Substitutions in an antibody Fv directed at thiamine diphosphokinase

The target is thiamine diphosphokinase from Staphylococcaceae: MKINVLLRETNVSLLSLNGDWAGVDKGALILLKSGIIPKYAFGDFDSVTETEFKVLKEQIEVEVVQSEKDYTDTELCLLSLVEAGYTEIDVYGAFGGRIDHELINIQLLQNEALRDVNIHLKDKQNDLSLLKSGKHGIMNEGFTYVSFIPLHEDTFLSLEGFKYDLTNEVVSPGKSLTVSNELKKEICNVTNSKDVLLIHSKDVLLIHSKDER

The starting Fv has a heavy chain (HC) and a light chain (LC), each numbered sequentially: VH: DVQLQESGPSLVKPSQTLSLTCSVTGDSITSGNWSWIRKFPGNRLEYMGYVRSDGKTYYNPSLKSRISITRDTSKNQYYLDLNSVTTEDTATYYCANTYYGYWGQGTLVTVSA VL: DIVLTQSPATLSVTPGNSVSLSCRASQSISVFLHWYQQKSHESPRLLIKFATNLLSGIPSRFSGSGSGTDFTLSINSVETEDFGMYFCQQFATLPKTFGGGTKLEIK

A model of the two together, with the target as the first chain:
């Protein structure tokens, strides 16, 4: 079962994405305003007006779950969707804002209830996921760079088919050895002894315009 | 309507394997998480484990290597195997999808010599 | 494991009166708590999801409140069909766990 999640504004075109949606806080309202009726809405909705919240509850047929401050609204959403049976989750609007929220959302992928679910934090330039210890095949999906961010000391990493291959190399948090690599084959192999973050990234063409001020 | 029905033996001898079947109608076991839960004498409930929509499983660490949950999607059934049972495994066993509140009627399994 | 402590263990009530049942978690579980009813010789019946969300088809005399560690199930004007066991269940942290239950019985 797959679902898309919107946390907040994103640079990805929402209507170009197929499948079901869940919204977190303002993300639920953004989905509705875009012509997408989400199946679920989560959060404390403290940035949503009383009128907007009433409309949201009337439009969403499956479930509206209101949060408490002990958990992030993203955590509430992801744990609830896994409980509902979703095993593939694409999360949009996770980047660009308060950096502490961004880092907490990334860290959340290590949660015991979530680490076995295929969760990707995405925008137009980035695709971030947890790569569990083991062996993996990585495909070229139109990104320029691939980075492996160690989460634990003394992680053994092997990379085969990349611009910069590694053979059973020891990596630890705080080193930059495994960033901005590139895939040189259609399918490249990764072996990691402990969980790492997998980040696909690319530069976005920046167009500045003053005529729309 | 979604219906769950447990089936299997009501009496099992110590050291044997307890094997139960859950038959599901009205929904696909490839949608949602499908669980085994047991209720001991004295009304204590224990969440034993579940099979995910993709076929992967989670088991309560208290049951460790004794538990196995499998499924047959063509029959829309999932199964519990509990190895090396003792009298302490005497309980009413339920299959369930707790997110939607779907429960079977329960089946009492007694473990005795 | 998260321990859920339900109190009282037994609650005697005359039909028509209102009651509150308590569930306390050993650590915060946010709103990741369900309430179940189980009558004699029946399977558990899900009443409330996420501490406060009443399921479709459950009478409006049932309500849930609380978050974090302290949760309450309230029944306004208890009816004779309400007697039985009530359990809380958390799903914030694996393994999922249940409370010990409260028996609601006729006075």
């Amino acid at each position: 079962m797959k679902i898309n999640v919107l946390l907040r504004e994103t640079n990805v075109s929402l209507l170009s994405l197929n499948g079901d949606w869940a919204g977190v806080d303002k993300g639920a309202l953004i989905l509705l305003k875009s012509g997408i009726i989400p199946k679920y809405a989560f959060g404390d909705f403290d940035s949503v007006t009383e009128t907007e919240f009433k409309v949201l509850k009337e439009q969403i047929e499956v479930e509206v779950v209101q949060s408490e401050k002990d958990y992030t609204d993203t955590e509430l959403c992801l744990l609830s969707l896994v409980e509902a049976g979703y095993t593939e989750i694409d999360v949009y609007g996770a980047f660009g804002g308060r950096i502490d929220h961004e880092l907490i959302n990334i860290q959340l992928l290590q949660n015991e209830a979530l680490r076995d679910v295929n969760i990707h934090l995405k925008d137009k330039q980035n695709d971030l996921s947890l790569l569990k210890s083991g062996k993996h095949g990585i495909m070229n999906e139109g990104f320029t760079y691939v980075s492996f961010i160690p989460l634990h000391e003394d992680t053994f990493l092997s990379l085969e088919g990349f611009k910069y291959d590694l053979t059973n190399e020891v990596v630890s948090p705080g080193k930059s050895l495994t960033v901005s690599n590139e895939l040189k084959k259609e399918i490249c192999n990764v072996t990691n002894s402990k969980d790492v973050l997998l980040i696909h990234s690319k530069d976005v063409l920046l167009i500045h315009s003053k005529d729309e001020r | 309507d979604v219906q769950l029905q447990e089936s299997g033996p009501s009496l099992v001898k110590p050291s044997q394997t307890l094997s139960l079947t859950c038959s599901v109608t009205g929904d696909s076991i490839t949608s949602g998480n499908w669980s085994w839960i047991r209720k001991f004498p004295g009304n204590r409930l224990e969440y034993m484990g579940y099979v995910r929509s993709d076929g992967k499983t989670y088991y309560n660490p208290s049951l460790k290597s004794r538990i196995s949950i499998t499924r047959d999607t063509s029959k829309n059934q999932y199964y519990l195997d509990l190895n090396s049972v003792t009298t302490e495994d005497t309980a009413t066993y339920y299959c369930a999808n707790t997110y939607y509140g779907y429960w079977g009627q329960g089946t009492l399994v007694t473990v005795s010599a | 494991d998260i321990v859920l402590t339900q109190s009282p263990a037994t609650l005697s009530v005359t039909p028509g009166n209102s009651v509150s049942l308590s569930c306390r978690a050993s650590q915060s579980i946010s709103v990741f708590l369900h309430w179940y009813q189980q009558k004699s010789h029946e399977s558990p019946r899900l009443l409330i999801k996420f501490a406060t969300n009443l399921l479709s088809g459950i009478p409006s005399r049932f309500s849930g409140s609380g978050s974090g560690t302290d949760f309450t199930l309230s029944i306004n004007s208890v009816e004779t069909e309400d007697f039985g066991m009530y359990f809380c269940q958390q799903f914030a942290t694996l393994p999922k766990t249940f409370g010990g239950g409260t028996k609601l019985e006729i006075k």

All structures and outcomes here are computed predictions, untested by experiment.

The first candidate combines HC Tyr100→Arg, LC Phe50→Gln and LC Leu94→Thr. HC Tyr100 grazes target Tyr40 and Ala84, LC Phe50 lies against target Glu63, Val65 and Ser80, and LC Leu94 meets target Ala113. With these swapped in, the Fv ends up a stronger predicted binder and becomes the incumbent, the design to beat. LC Gln50, in CDR-L2, hydrogen-bonds to target Glu63 and Ser80 and touches Leu76, while the other new residues make no lasting contact. An amide plausibly suits this polar patch, although no single substitution can be credited.

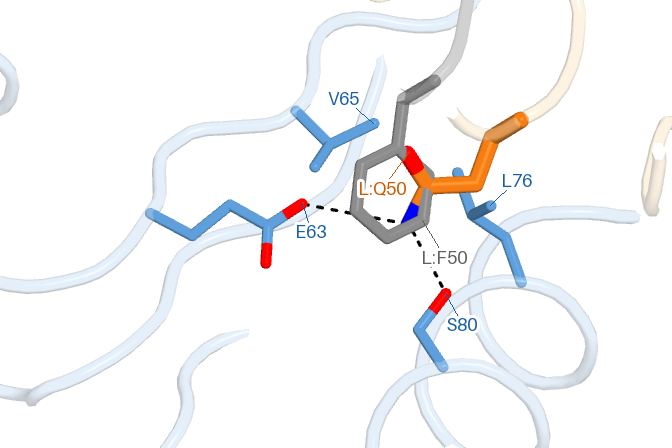
LC Phe50→Gln, with the old side chain gray, the new one orange, and target Glu63, Val65, Leu76 and Ser80 blue. Here and below, any dashes link polar atoms that lie close in one sampled model; a bond that most other predictions lack is treated as absent in the text.

LC Ala92→Ser alters a CDR-L3 residue that brushes target Leu79 and Ala113. It renders the binder neither more nor less potent in the model, and the incumbent stays. Serine only skims Ala113, so its hydroxyl apparently finds no partner.

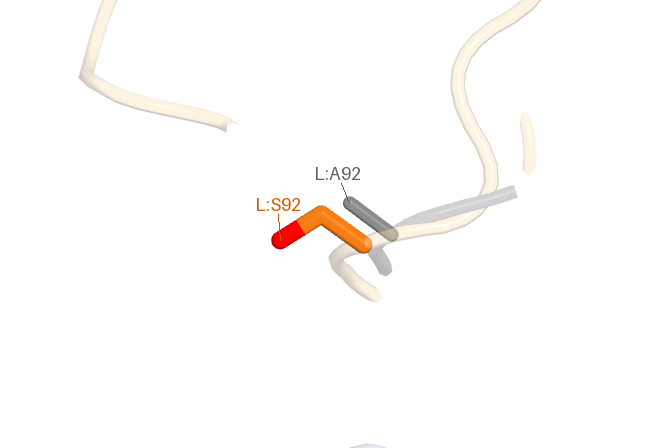
LC Ala92→Ser, with no target residue near enough to draw.

The next candidate carries HC Gly32→Ala, HC Tyr99→Pro and LC Ala92→Leu. The glycine and alanine touch the target only lightly, whereas HC Tyr99, in CDR-H3, hydrogen-bonds to target Glu63 and rests against Glu63, Ser80, Glu83 and Ala84. If these substitutions are made, predicted binding goes down sharply. Proline retains only Glu83, and the other positions remain marginal. Losing the tyrosine is a likely cause, though it is not isolated here.

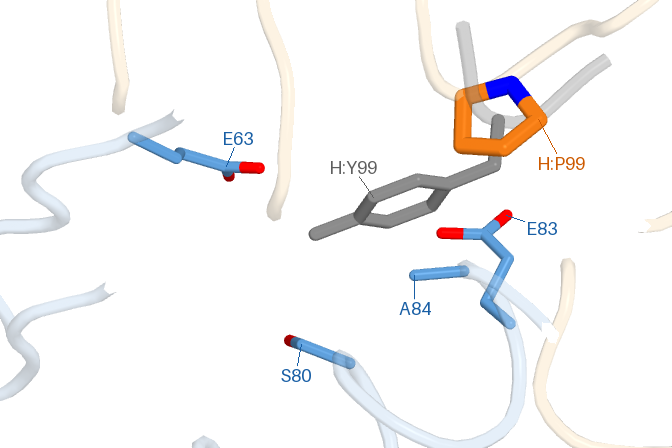
HC Tyr99→Pro with target Glu63, Ser80, Glu83 and Ala84.

HC Asn33→Ser, LC Phe32→Tyr and LC Lys49→Arg come together. HC Asn33 hydrogen-bonds to the target backbone at Val82 and Glu83, LC Phe32 covers target Glu75, Leu76 and Leu79, and framework LC Lys49 forms a salt bridge with target Glu63. Swapping them in leaves a much weaker predicted binder. Tyrosine adds a hydrogen bond to Glu75 and arginine a salt bridge to target Glu61, but serine loses the backbone bonds, which may outweigh those gains.

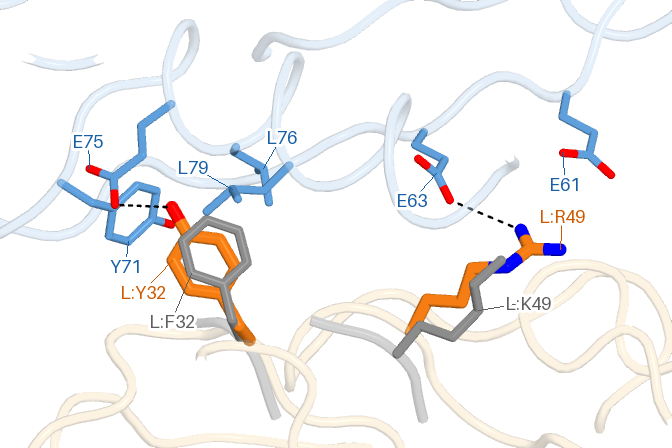
LC Phe32→Tyr and LC Lys49→Arg with target Glu61, Glu63, Glu75, Leu76 and Leu79.

HC Asn33→Tyr changes only that CDR-H1 asparagine, the partner of the target backbone at Val82 and Glu83. It renders the binder far less potent in the model, which cannot place the complex reliably. The bulky ring probably cannot reproduce the close hydrogen bonding of a compact amide.

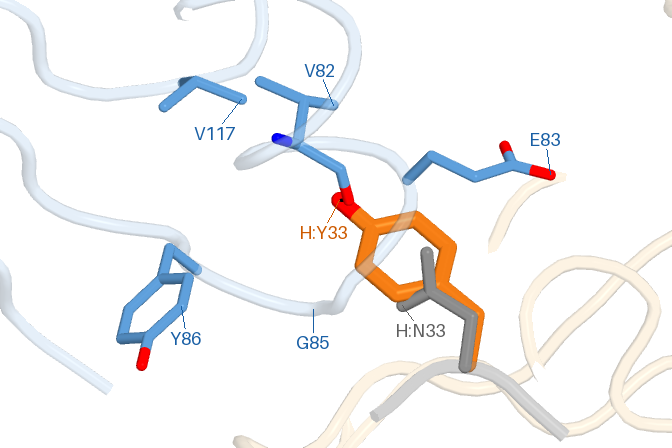
HC Asn33→Tyr with target Val82, Glu83, Gly85, Tyr86 and Val117.

LC Thr93→His replaces a CDR-L3 residue with no persistent target contact. If it is made, predicted binding stays put and the incumbent is kept. Histidine hydrogen-bonds to target Glu112, perhaps gaining little over the water it displaces.

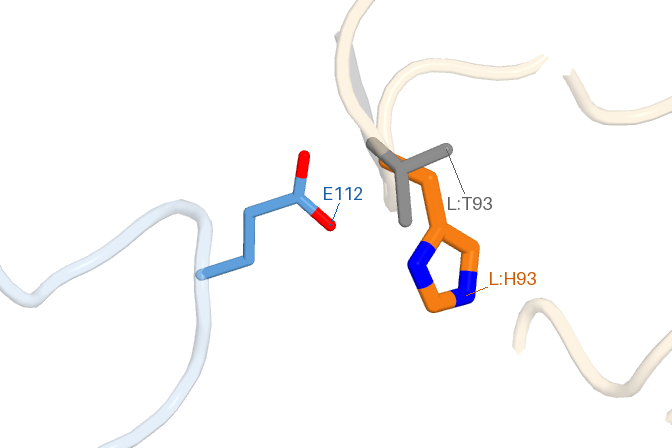
LC Thr93→His with target Glu112.

HC Asp54→Gln changes a CDR-H2 residue resting on target Thr87. With glutamine swapped in, the Fv ends up a weaker predicted binder. The Thr87 contact survives, but HC Arg52 leaves target Thr87 and the Asp116 backbone for the backbone of Val82 and Tyr86, while HC Lys56 meets Asp116. The aspartate may help position these basic neighbors.

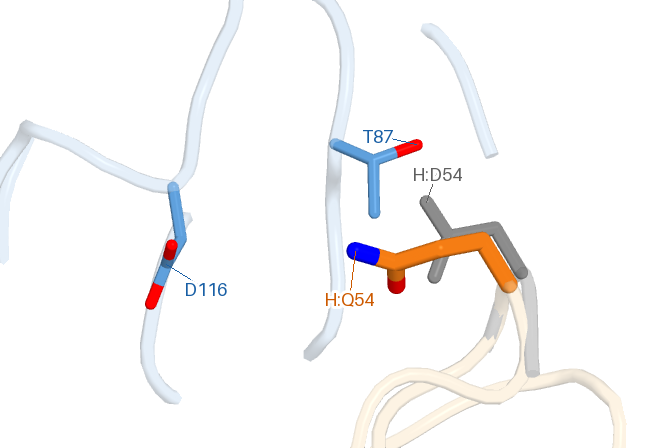
HC Asp54→Gln with target Thr87 and Asp116.

LC Phe32→Ile replaces the CDR-L1 ring lying on the target helix at Glu75, Leu76 and Leu79. It leaves predicted potency about the same and is not retained. Isoleucine gives up Glu75 but keeps both leucines, and LC Val31 now reaches Leu76. Hydrophobic cover seems to matter more here than aromaticity.

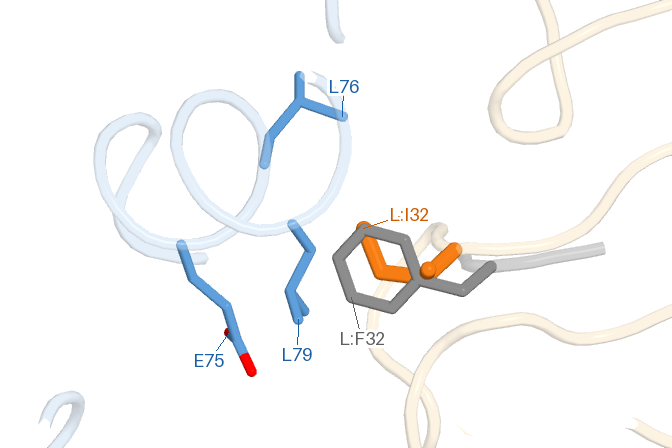
LC Phe32→Ile with target Glu75, Leu76 and Leu79.

Another candidate joins HC Asp54→Ser, LC Ser30→Ala and LC Lys49→Tyr. The original residues respectively rest on target Thr87, graze Glu75 and pair with Glu63. If all three are made, predicted binding falls steeply. No dependable binding geometry emerges to explain this, although tyrosine cannot supply the lysine's salt bridge.

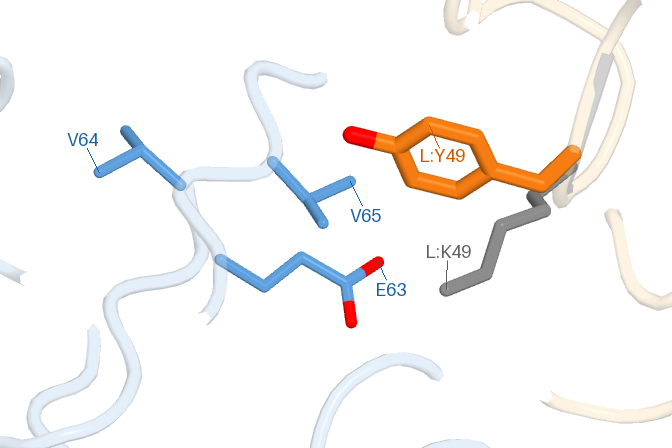
LC Lys49→Tyr, overlaid on the earlier design's pose, with target Glu63, Val64 and Val65.

HC Tyr99→Gln singles out the tyrosine spanning target Glu63, Ser80, Glu83 and Ala84. The swap yields a weaker predicted binder. Glutamine keeps Glu83 and Ala84 but loses Ser80 and Glu63, including the hydrogen bond, which suggests that the site needs the reach and breadth of the phenol ring.

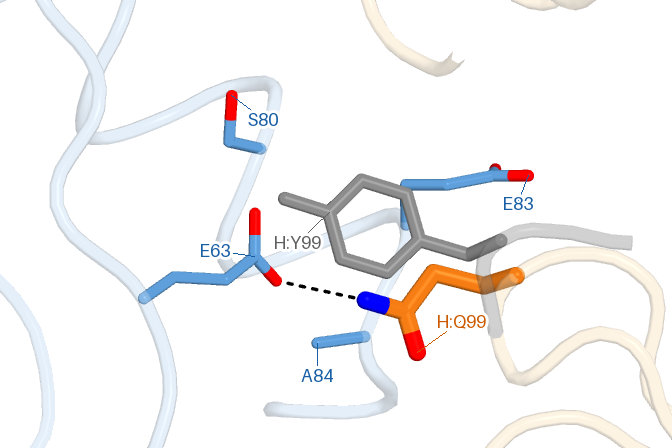
HC Tyr99→Gln with target Glu63, Ser80, Glu83 and Ala84.

HC Ser53→Trp changes a CDR-H2 residue that touches target Met1 and hydrogen-bonds to the backbone of target Gly85. It renders the binder much less potent in the prediction, and the placement of the Fv becomes uncertain. The indole probably crowds a space suited to a small hydroxyl group.

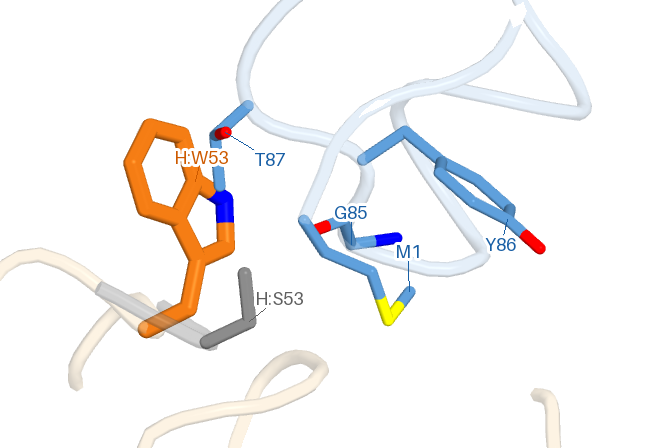
HC Ser53→Trp with target Met1, Gly85, Tyr86 and Thr87.

LC Thr52→Ile alters a CDR-L2 residue that makes no consistent target contact. If it is made, predicted binding goes up, and this candidate becomes the incumbent. Isoleucine settles against target Ser67, and LC Asn53 gains a hydrogen bond to the backbone of target Gln66. The larger nonpolar side chain may seat the two loops together more closely.

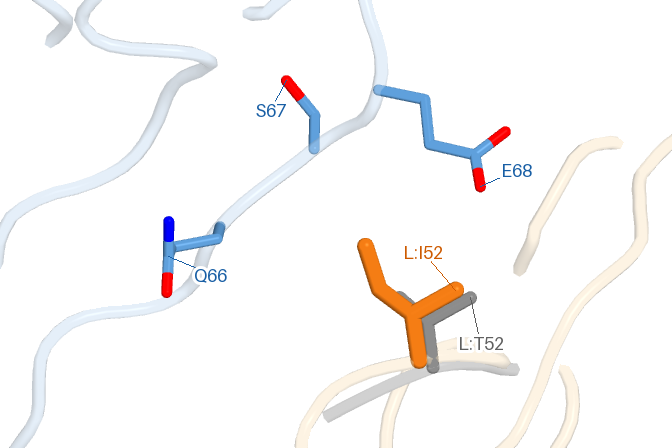
LC Thr52→Ile with target Gln66, Ser67 and Glu68.

HC Gly32→Phe, HC Tyr99→Phe and LC Asn53→His are tried together. The glycine skims target Met1, Ala84 and Gly85, the tyrosine hydrogen-bonds to target Glu63, and the asparagine engages target Val65 and Gln66. With these swapped in, the Fv ends up a far weaker predicted binder. Its contacts cannot be assigned reliably, so crowding at HC position 32, loss of the tyrosine hydroxyl and disruption of the Gln66 bond all remain possible causes.

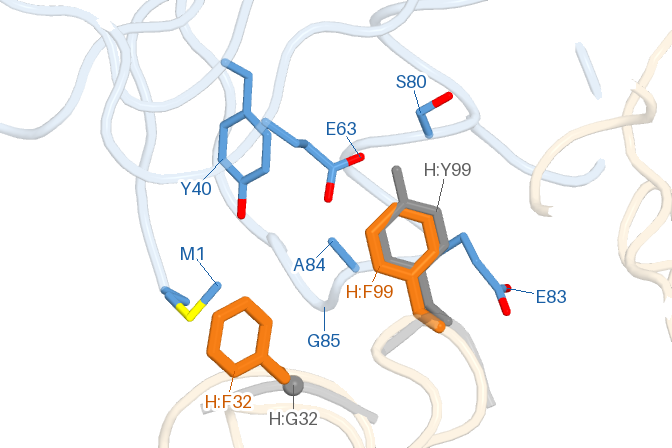
HC Tyr99→Phe and HC Gly32→Phe with target Met1, Tyr40, Glu63, Ser80, Glu83, Ala84 and Gly85.

LC Pro95→Leu replaces a CDR-L3 residue without stable target contact. It renders the binder more potent in the model, giving a new incumbent. Leucine makes no steady contact either, but the adjacent LC Thr94 now hydrogen-bonds to target Glu112 through both backbone and side chain. Removing proline's constraint presumably lets the loop turn toward the glutamate.

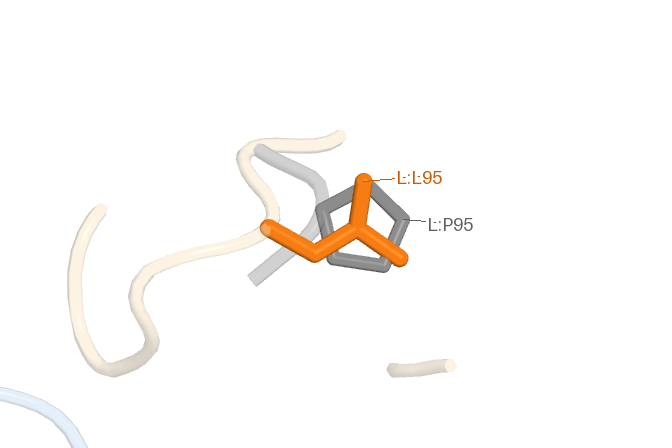
LC Pro95→Leu, with no target residue near enough to draw.

LC Phe91→Lys changes a CDR-L3 ring lying against target Glu83. If it is made, predicted binding goes down. Lysine keeps that contact and adds a salt bridge, while, among other shifts, HC Tyr99 loses its packing against target Glu63. Because LC Lys96 already pairs with Glu83, another charge may not repay the cost of shedding water and losing the ring.

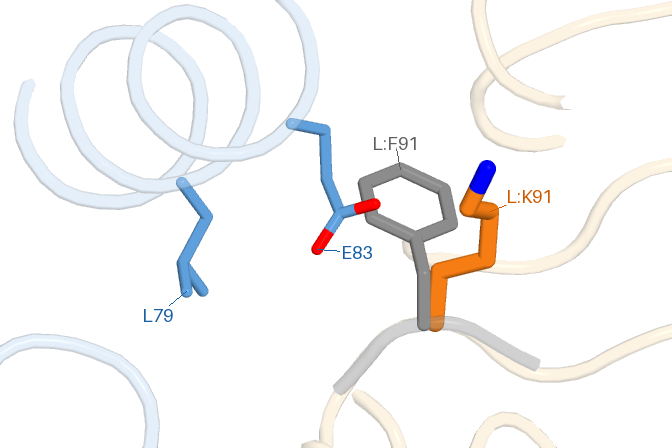
LC Phe91→Lys with target Leu79 and Glu83.

HC Asp54→Thr returns to the aspartate beside target Thr87. Swapping in threonine gives a weaker predicted binder. The Thr87 contact persists, so the contacts do not explain the result. Like glutamine, however, threonine removes a negative charge that may organize the loop.

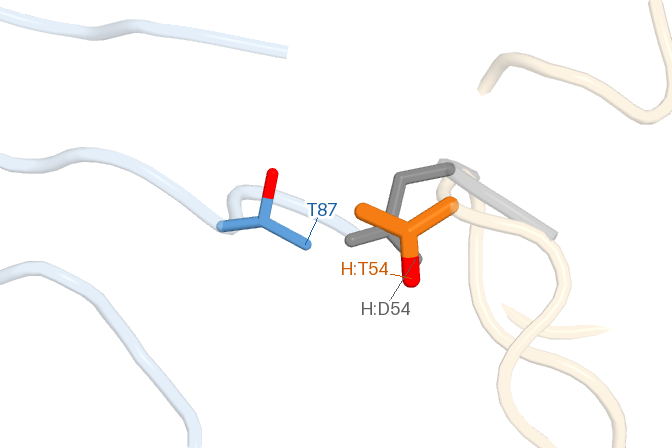
HC Asp54→Thr with target Thr87.

HC Ser31→Thr alters a CDR-H1 residue that just reaches target Met1. It renders the binder neither more nor less potent in the prediction, and the incumbent stands. Threonine lies more fully against Met1, but this contact at the chain terminus seems to add little.

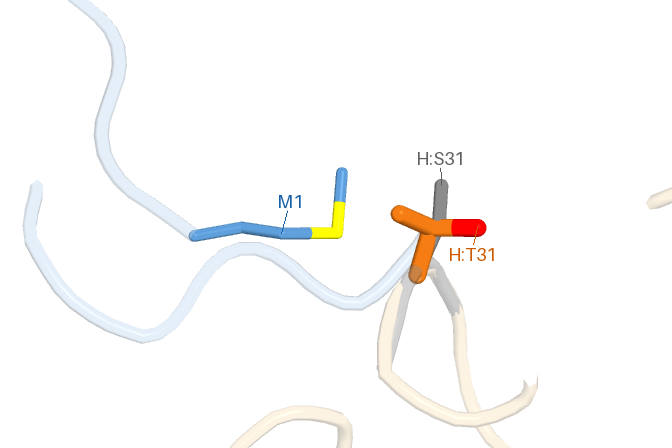
HC Ser31→Thr with target Met1.

The best design overall carries HC Tyr100→Arg with LC Phe50→Gln, Thr52→Ile, Leu94→Thr and Pro95→Leu, and is predicted to bind far better than the starting Fv: VH: DVQLQESGPSLVKPSQTLSLTCSVTGDSITSGNWSWIRKFPGNRLEYMGYVRSDGKTYYNPSLKSRISITRDTSKNQYYLDLNSVTTEDTATYYCANTYRGYWGQGTLVTVSA VL: DIVLTQSPATLSVTPGNSVSLSCRASQSISVFLHWYQQKSHESPRLLIKQAINLLSGIPSRFSGSGSGTDFTLSINSVETEDFGMYFCQQFATTLKTFGGGTKLEIK

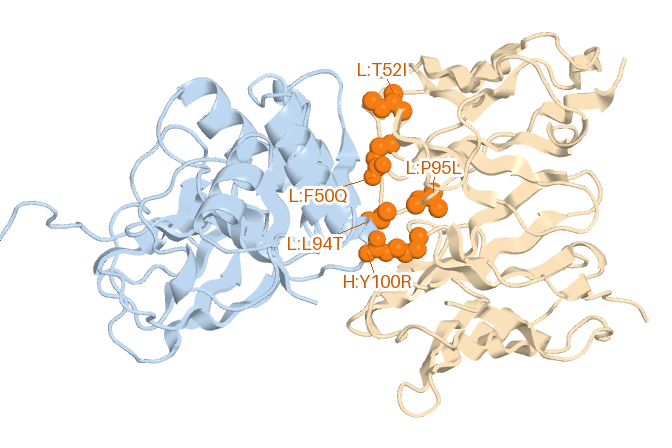
The final complex, with the target pale blue, the binder pale orange and the substituted side chains as orange spheres.

In this confidently modelled complex, the target's acidic residues meet basic and polar partners. Target Glu63 engages LC Lys49, HC Tyr99 and now HC Arg100, which also hydrogen-bonds to target Tyr40. Target Glu83 pairs with LC Lys96, and target Asp116 with HC Lys56.

On the heavy chain, the predictions favor compact hydrogen-bonding residues against the target backbone, namely Asn33 and Ser53, together with aspartate at 54 and tyrosine at 99. On the light chain, they favor phenylalanine or isoleucine at 32, isoleucine at 52, phenylalanine over lysine at 91, and leucine over proline at 95, apparently so that Thr94 can reach target Glu112. LC Gln50 and Asn53 supply further hydrogen bonds, though neither is tested alone. The predictions disfavor bulky rings at HC 33 and 53 and the loss of HC Asp54 or Tyr99, and they suggest that a new hydrogen bond or salt bridge is not enough in itself to improve a design.